# Antibody Fv variants against a Post-SET domain-containing protein

The target is a Post-SET domain-containing protein from an Actinomycetes bacterium.

Target sequence (residues cited without a prefix): MDAERERRIGLNESVLREVNERIEQAADSFGLGDQPLNLVCECGDPTCVAQITMTPSEYESLRAEPTHFAVAPGHEIADVEQVVERRKGYDVIRKHEGDPAGIARETDPRG

Starting Fv (heavy chain H: and light chain L:, each numbered sequentially): VH: EVQLLESGGGLEQPGGSLRLSCVVSGFTLSNYAMNWVRQAPGKGLEWVAIITAEDGKKYHADSVKGRFTISRDDSKNTLFLQMNNLRAEDTAVYYCTTTNIALSQGESNFWGQGTLVTVSS VL: DIVMTQSPLSLPVSPGEPASISCRSTQSENEDRRNFPDWYLQKPGQSPQLLIYLNMFRASGVPDRFSGSGSGTYFTLKISRVEAEDFGVYYCVQQLDPPTTFGQGTKLEIK

The predicted pose of the binder on its target:
Amino acid sequence: MDAERERRIGLNESVLREVNERIEQAADSFGLGDQPLNLVCECGDPTCVAQITMTPSEYESLRAEPTHFAVAPGHEIADVEQVVERRKGYDVIRKHEGDPAGIARETDPRG
Amino acid sequence: EVQLLESGGGLEQPGGSLRLSCVVSGFTLSNYAMNWVRQAPGKGLEWVAIITAEDGKKYHADSVKGRFTISRDDSKNTLFLQMNNLRAEDTAVYYCTTTNIALSQGESNFWGQGTLVTVSS
Amino acid sequence: DIVMTQSPLSLPVSPGEPASISCRSTQSENEDRRNFPDWYLQKPGQSPQLLIYLNMFRASGVPDRFSGSGSGTYFTLKISRVEAEDFGVYYCVQQLDPPTTFGQGTKLEIK
């Protein structure tokens, strides 16, 4: 069922976003400055083991939009999201409006 | 190749002092938060102290606060633990180690081989 | 400080059998934050080595018989079939709420 699949994808992504929030917070506590962080890919594939790299500054820009996630290149799920920016080593995706974006906003750890 | 080499352990009497060193090669020490972790014979791991990366803030476990001081010399890429007023319960293998936050993709954090400190009469 | 409590402290197992080790954390001072512990194995006479990163990702070279599960404050390391090289002491470790804290260790030993 498309709605249930979309919900599972969104919830998986929200867990990975929370992991990355905790990594950035820990890195700040360790005094790492703007050194690149070893983050996890935020795609909706529960079997994904990819890691991505970005600076804390890049990460904060990502979190400014609750419907945006960072994924390893090619890991977007076109049914529910679209690539809005390609960077070295990761792509920024935006959740489609409707249930995908709604779940992303509902689970936003900063809102 | 990354190496962390602890030294300075040995036998000491209660109330005595030791200075542990951890010489690091393969990465720049000040880019990492560095820890001392100890393990008493037959016991588990216990965090002892951390020095943060760029800002160099120091934190110590309550069990050693006021007696031990973590420090580093960036010019020698060396981490230190100054251990004063030693007690029998400080007897342990002491490891220097990194956190695994902000490591290169696919890397594990690094541990030295350990240096044994024995405190007895 | 976050307290990590492991169970059991000693686990006798025959090679070829499954094993399961649990770890419970106290909650962080910010109750909205989830914990994501690491798992280490310390073989006799060796330094600890990372097995599972953030309760989700196997470290390089770690076989797929090792996996982490659980969330929140309760976590489990599972070994689907214990091999001879798996014996040693397992630690759960949290680093996301400094200072780093360790469970007491679980000794996996031949039955």

All structures and binding effects described here are predicted by computation rather than measured in a laboratory.

## 1. H:G106H and L:L96Q

Given H:G106H and L:L96Q, the mutant is expected to bind about as well as the starting design, which remains the reference. In CDR-L3, L:Q96 loses the backbone hydrogen bond to R22 but still packs against it and adds A26. In CDR-H3, H:H106 gives up a marginal contact with N38. The gains and losses may offset each other.

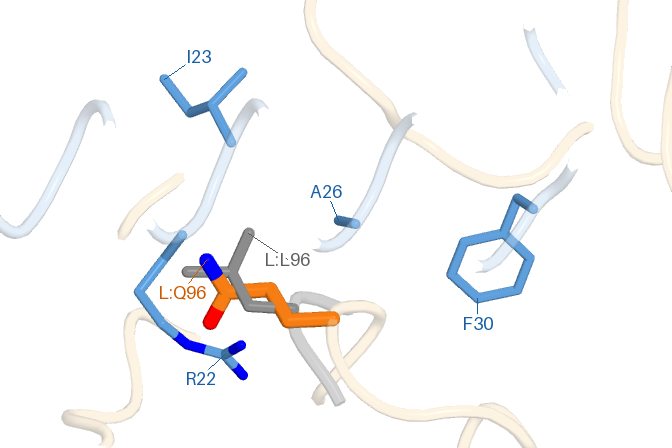
L:L96Q near R22, I23, A26 and F30, with the old side chain gray, the new one orange and target residues blue. In every panel, a dashed line is a polar contact in that particular model; the discussion ignores those that don't recur across predictions.

## 2. L:Y53F and L:D97F

With L:Y53F and L:D97F, the binder is expected to bind about as tightly, so the reference stays. Framework position L:53 only grazes Q51 with either ring. L:F97 replaces a salt bridge to R22 with packing, suggesting that an aromatic ring against arginine can substitute for the charge pair.

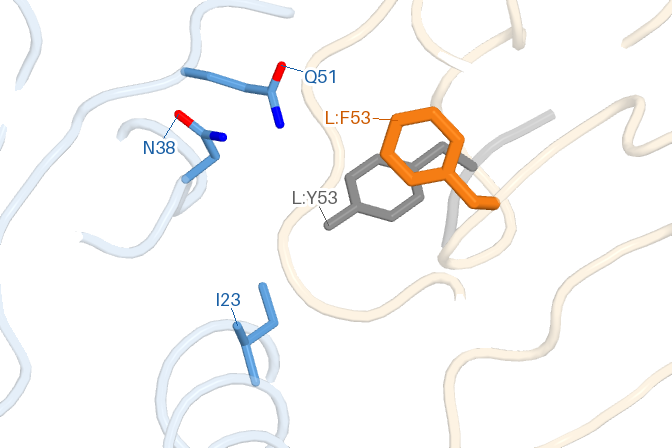
L:Y53F with target residues I23, N38 and Q51.

## 3. H:S104A and L:Q95A

If the binder takes on H:S104A and L:Q95A, its predicted engagement with the target is enhanced. This mutant becomes the reference. Both positions remain peripheral, H:A104 near N38 and Q51, and L:A95 near F30. Elsewhere, H:E54 gains a hydrogen bond to Q35 and L:L96 reaches A26, while other light-chain contacts lapse. The contacts do not clearly explain the gain.

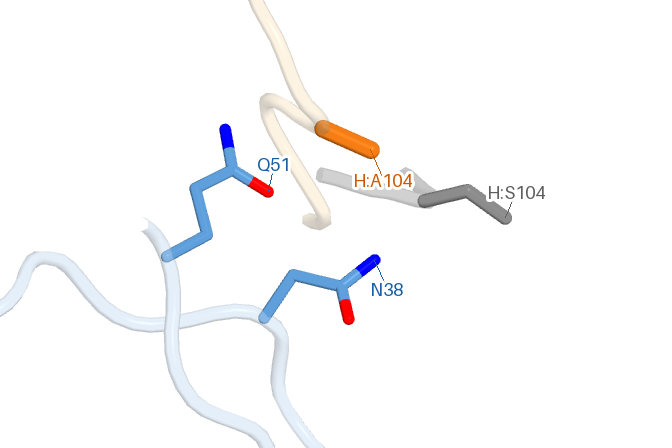
H:S104A near N38 and Q51, with the old binder laid onto the new pose.

## 4. H:D55E and H:A102F

With H:D55E and H:A102F in place, the modelled binder appears to underperform the reference, and both are dropped. H:E55 loses a faint contact with G31. H:F102, replacing a barely engaged alanine, covers I23, A26, A27, F30 and L32 and forms a backbone hydrogen bond with N38. However, H:I101 loses A27 and F30, so the ring may displace a neighbor that already suits this hydrophobic patch.

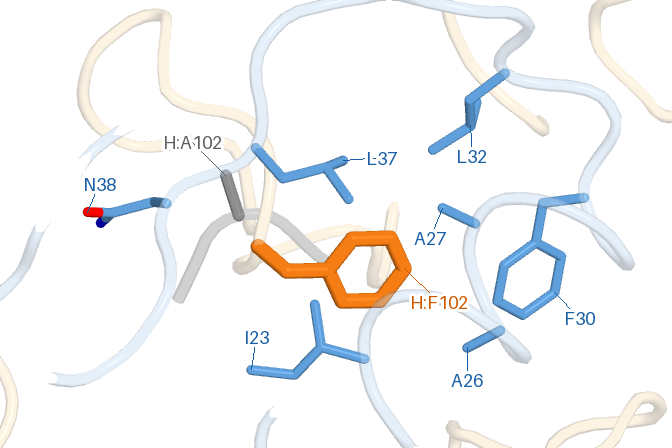
H:A102F with target residues I23, A26, A27, F30, L32, L37 and N38.

## 5. H:I50Y and L:F57V

Given H:I50Y and L:F57V, the mutant is expected to fall short of the reference and is not kept. H:Y50 packs against F30 as isoleucine does. In CDR-L2, valine scarcely reaches V40, where phenylalanine packs, and L:M56 loses V19. Reduced hydrophobic coverage is a plausible cause, although H:Y50 may contribute.

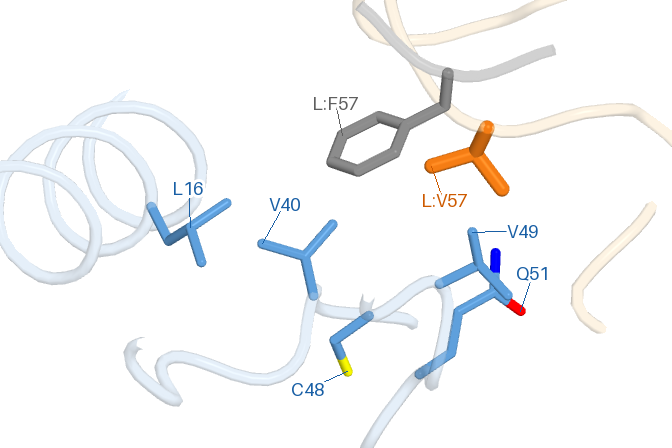
L:F57V with target residues L16, V40, C48, V49 and Q51.

## 6. H:A33Q and L:F36N

With H:A33Q and L:F36N, the binder is expected to bind far less tightly, and the reference stands. H:Q33 retains contact with F30. In CDR-L1, L:F36 lies across E18, V19 and R22 on the target helix, whereas the smaller, polar asparagine holds none of them. Losing this broad aromatic contact probably explains much of the decline.

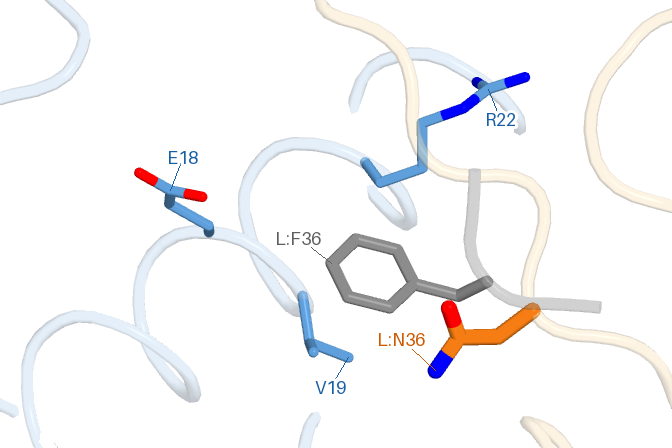
L:F36N with target residues E18, V19 and R22.

## 7. H:E54G and L:A95S

If the binder takes on H:E54G and L:A95S, its engagement will likely be impaired, so neither is retained. In CDR-H2, H:G54 loses both the backbone hydrogen bond with G31 and the bond to Q35. Glycine's flexibility may loosen this loop-to-loop pairing. L:S95, like alanine, only brushes F30.

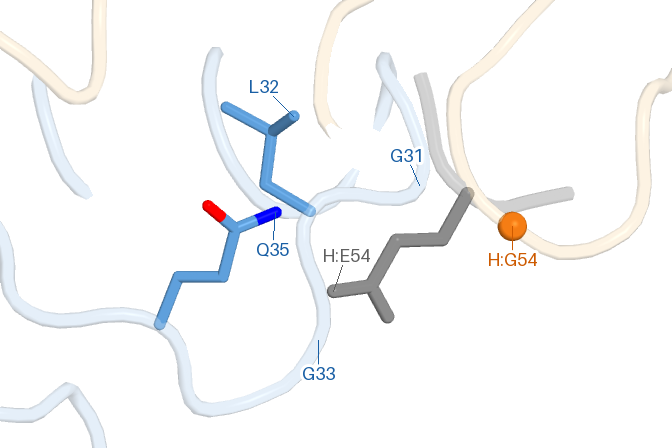
H:E54G with target residues G31, L32, G33 and Q35.

## 8. H:G106S and L:R34Q

With H:G106S and L:R34Q in place, the binder is predicted to trail the reference, which is kept. Position H:106 makes no stable contact before or after. L:Q34 preserves the backbone hydrogen bond to R22 but loses arginine's salt bridge and packing with E18. Leaving that carboxylate without this partner may account for the loss.

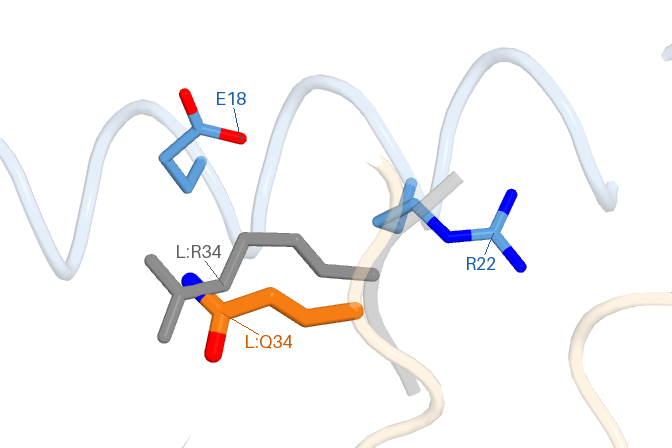
L:R34Q with target residues E18 and R22.

## 9. H:E54G and L:R33E

Given H:E54G and L:R33E, the mutant is expected to fall far short of the reference and is discarded. H:G54 again loses its bonds to G31 and Q35. L:R33 packs against R22 despite their like charges, yet the oppositely charged glutamate finds no lasting contact. The steeper decline than in mutant 7 suggests that arginine's packing outweighs the repulsion.

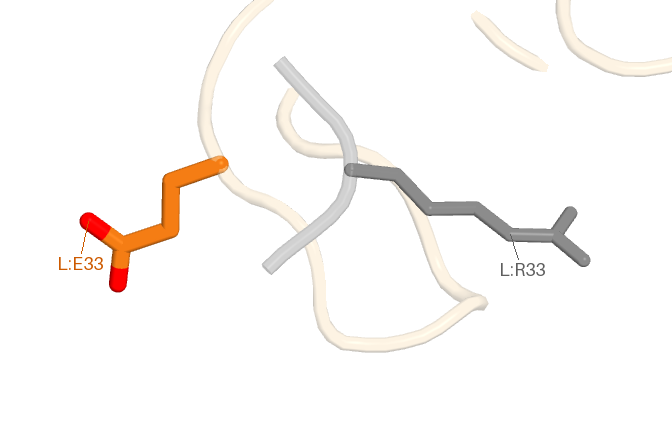
L:R33E, with the old binder laid onto the new pose and no target residue close enough to draw.

## 10. H:A102F and L:R33G

With H:A102F and L:R33G, the binder is expected to bind less tightly, leaving the reference unchanged. L:G33 loses R22, and the pose shifts. H:F102 now packs only against I23 while bonding to the N38 backbone. H:L103 gains L32 and Q35, but H:I101 loses A26 and A27, again suggesting crowding by the ring.

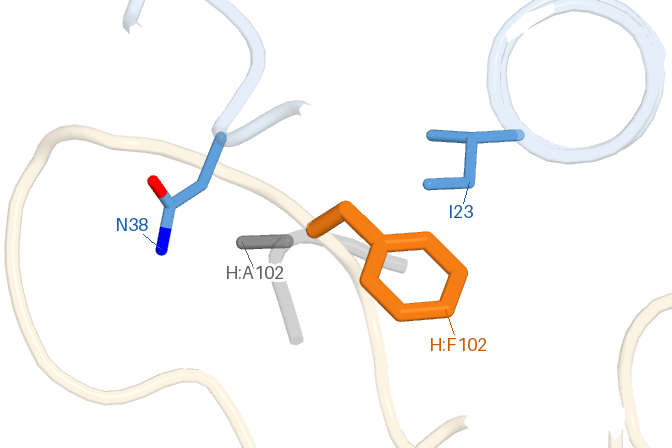
H:A102F with target residues I23 and N38.

## 11. H:A33V and H:I50W

If the binder takes on H:A33V and H:I50W, its engagement will likely weaken, so both are set aside. Each larger residue still packs against F30, and H:V33 adds L32. The contacts do not explain the decline, though the space around F30 may be too tight for extra bulk.

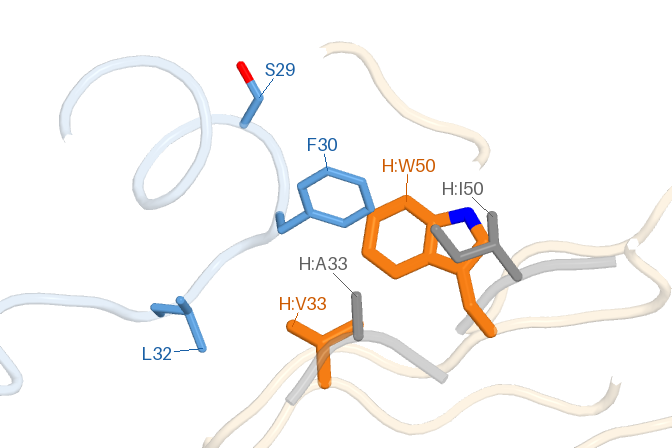
H:A33V and H:I50W with target residues S29, F30 and L32.

## 12. H:E54N and H:T99S

With H:E54N and H:T99S in place, the modelled binder appears to match the reference without replacing it. H:N54 keeps the backbone pairing with G31 and exchanges the Q35 bond for bonds to the G31 and L32 backbone. H:S99 maintains packing against F30. Position H:54 therefore seems to need hydrogen bonding more than charge.

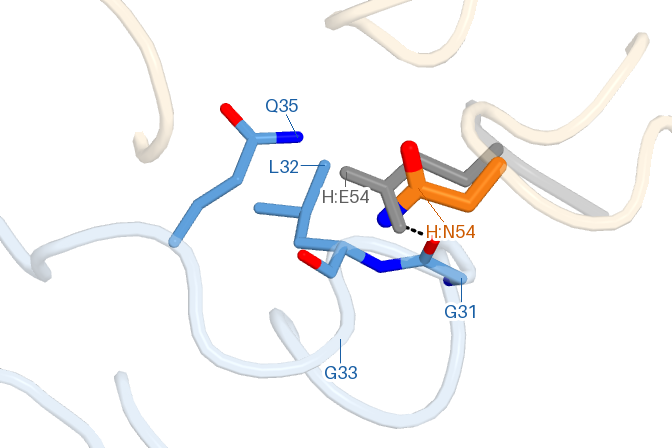
H:E54N with target residues G31, L32, G33 and Q35.

## 13. L:R33Q and L:F57N

Given L:R33Q and L:F57N, the mutant is expected to bind far more weakly than the reference and is rejected. L:Q33 only skims R22, and polar L:N57 no longer packs against hydrophobic V40. Both losses echo earlier changes at these positions, but their contributions cannot be separated.

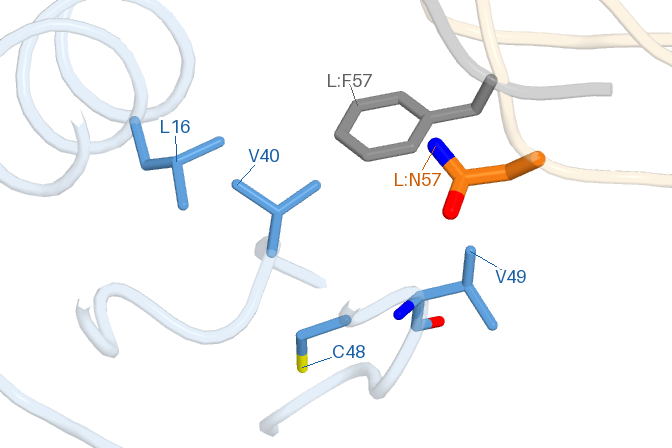
L:F57N with target residues L16, V40, C48 and V49.

## 14. H:A104Y and H:Q105L

With H:A104Y and H:Q105L, the binder is expected to bind about as tightly, and the reference holds. H:Y104 stays peripheral, near N38. H:L105 retains the backbone hydrogen bond to Q51 and extends its packing to N38 and L39. H:I101 meanwhile loses A26 and A27, which may cancel that gain.

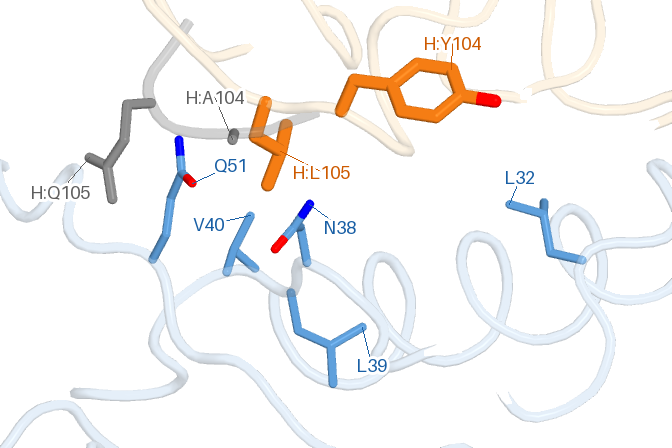
H:Q105L and H:A104Y near L32, N38, L39, V40 and Q51, with the old binder laid onto the new pose.

## 15. L:N35I and L:P98I

If the binder takes on L:N35I and L:P98I, its engagement will likely be enhanced, making this mutant the reference. Position L:35 has no stable target contact with either residue, and L:I98 keeps proline's contact with F30 but loses S29. Elsewhere, H:L103 gains a backbone hydrogen bond to N38 and L:R33 packs against Q25, while H:E54 releases Q35. The benefit may come indirectly from loop positioning and cannot be assigned to either change.

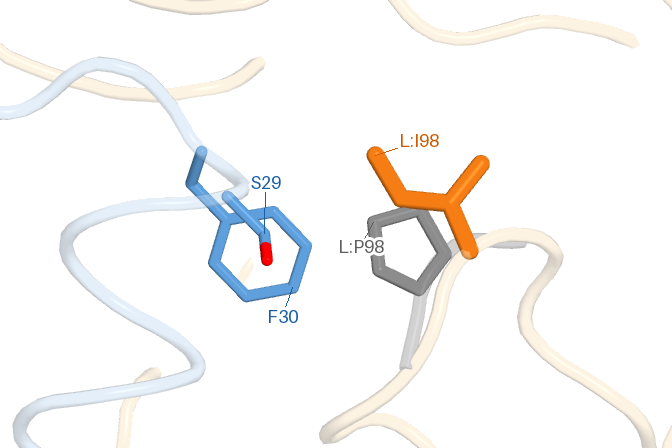
L:P98I with target residues S29 and F30.

## 16. H:T52G and L:R34S

With H:T52G and L:R34S in place, the binder is predicted to equal the reference, so neither is carried forward. H:G52 largely gives up F30, while nearby H:E54 and H:D55 gain packing against L32 and G31. L:S34 keeps the backbone bond to R22 and replaces the E18 salt bridge with a hydrogen bond. Alongside mutant 8, this suggests that E18 needs a partner, though not necessarily a charged one.

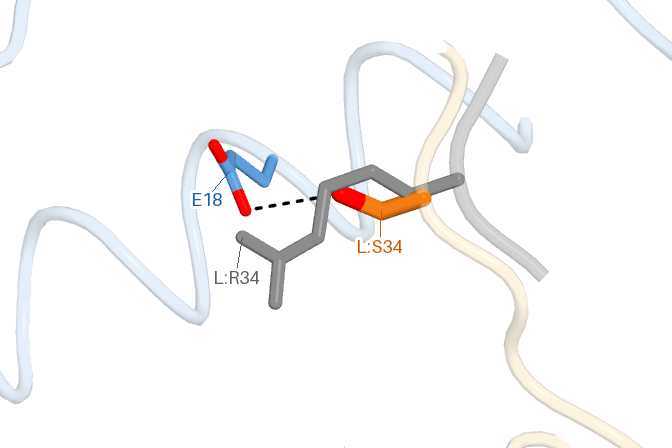
L:R34S with target residue E18.

## Final design and target preferences

The best design is mutant 15, which carries H:S104A, L:Q95A, L:N35I and L:P98I. It is predicted to bind far better than the starting design, with a confidently modelled interface.

Final sequence: VH: EVQLLESGGGLEQPGGSLRLSCVVSGFTLSNYAMNWVRQAPGKGLEWVAIITAEDGKKYHADSVKGRFTISRDDSKNTLFLQMNNLRAEDTAVYYCTTTNIALAQGESNFWGQGTLVTVSS VL: DIVMTQSPLSLPVSPGEPASISCRSTQSENEDRRIFPDWYLQKPGQSPQLLIYLNMFRASGVPDRFSGSGSGTYFTLKISRVEAEDFGVYYCVQALDIPTTFGQGTKLEIK

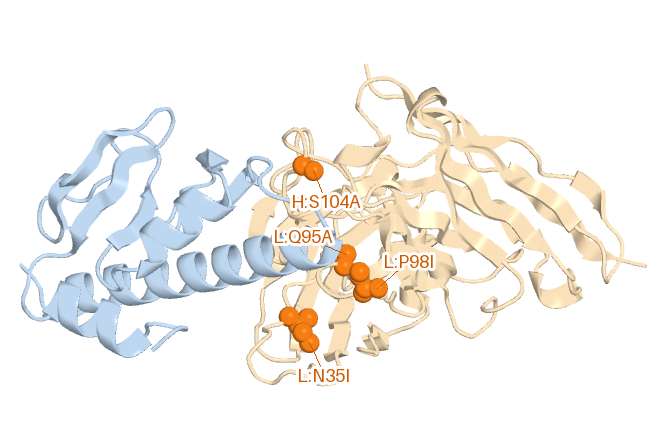
The final complex, with the target pale blue, the binder pale orange and side chains that differ from the start as orange spheres.

The predictions favor compact, mostly hydrophobic side chains around F30, supplied by H:A33, H:I50, H:T52, H:T99 and L:I98, with H:I101 spanning I23, A26, A27, F30 and L32. They also favor aromatic rings at L:36, against E18, V19 and R22, and at L:57, against V40 and V49. R22 is best served by arginine packing at L:33 and accepts either aspartate or phenylalanine at L:97. E18 suits a side chain at L:34 that bonds to it, such as arginine or serine. Backbone hydrogen bonds from H:A53 and H:E54 hold F30 and G31, with asparagine also tolerated at H:54.

Because every mutant combines two changes, the cautions are inferences. The predictions disfavor smaller or polar replacements for L:F36 and L:F57, loss of L:R33, glycine at H:54, and added bulk at H:33, H:50 or H:102. Both predicted gains involve positions at the edge of the interface and leave these central side chains in place.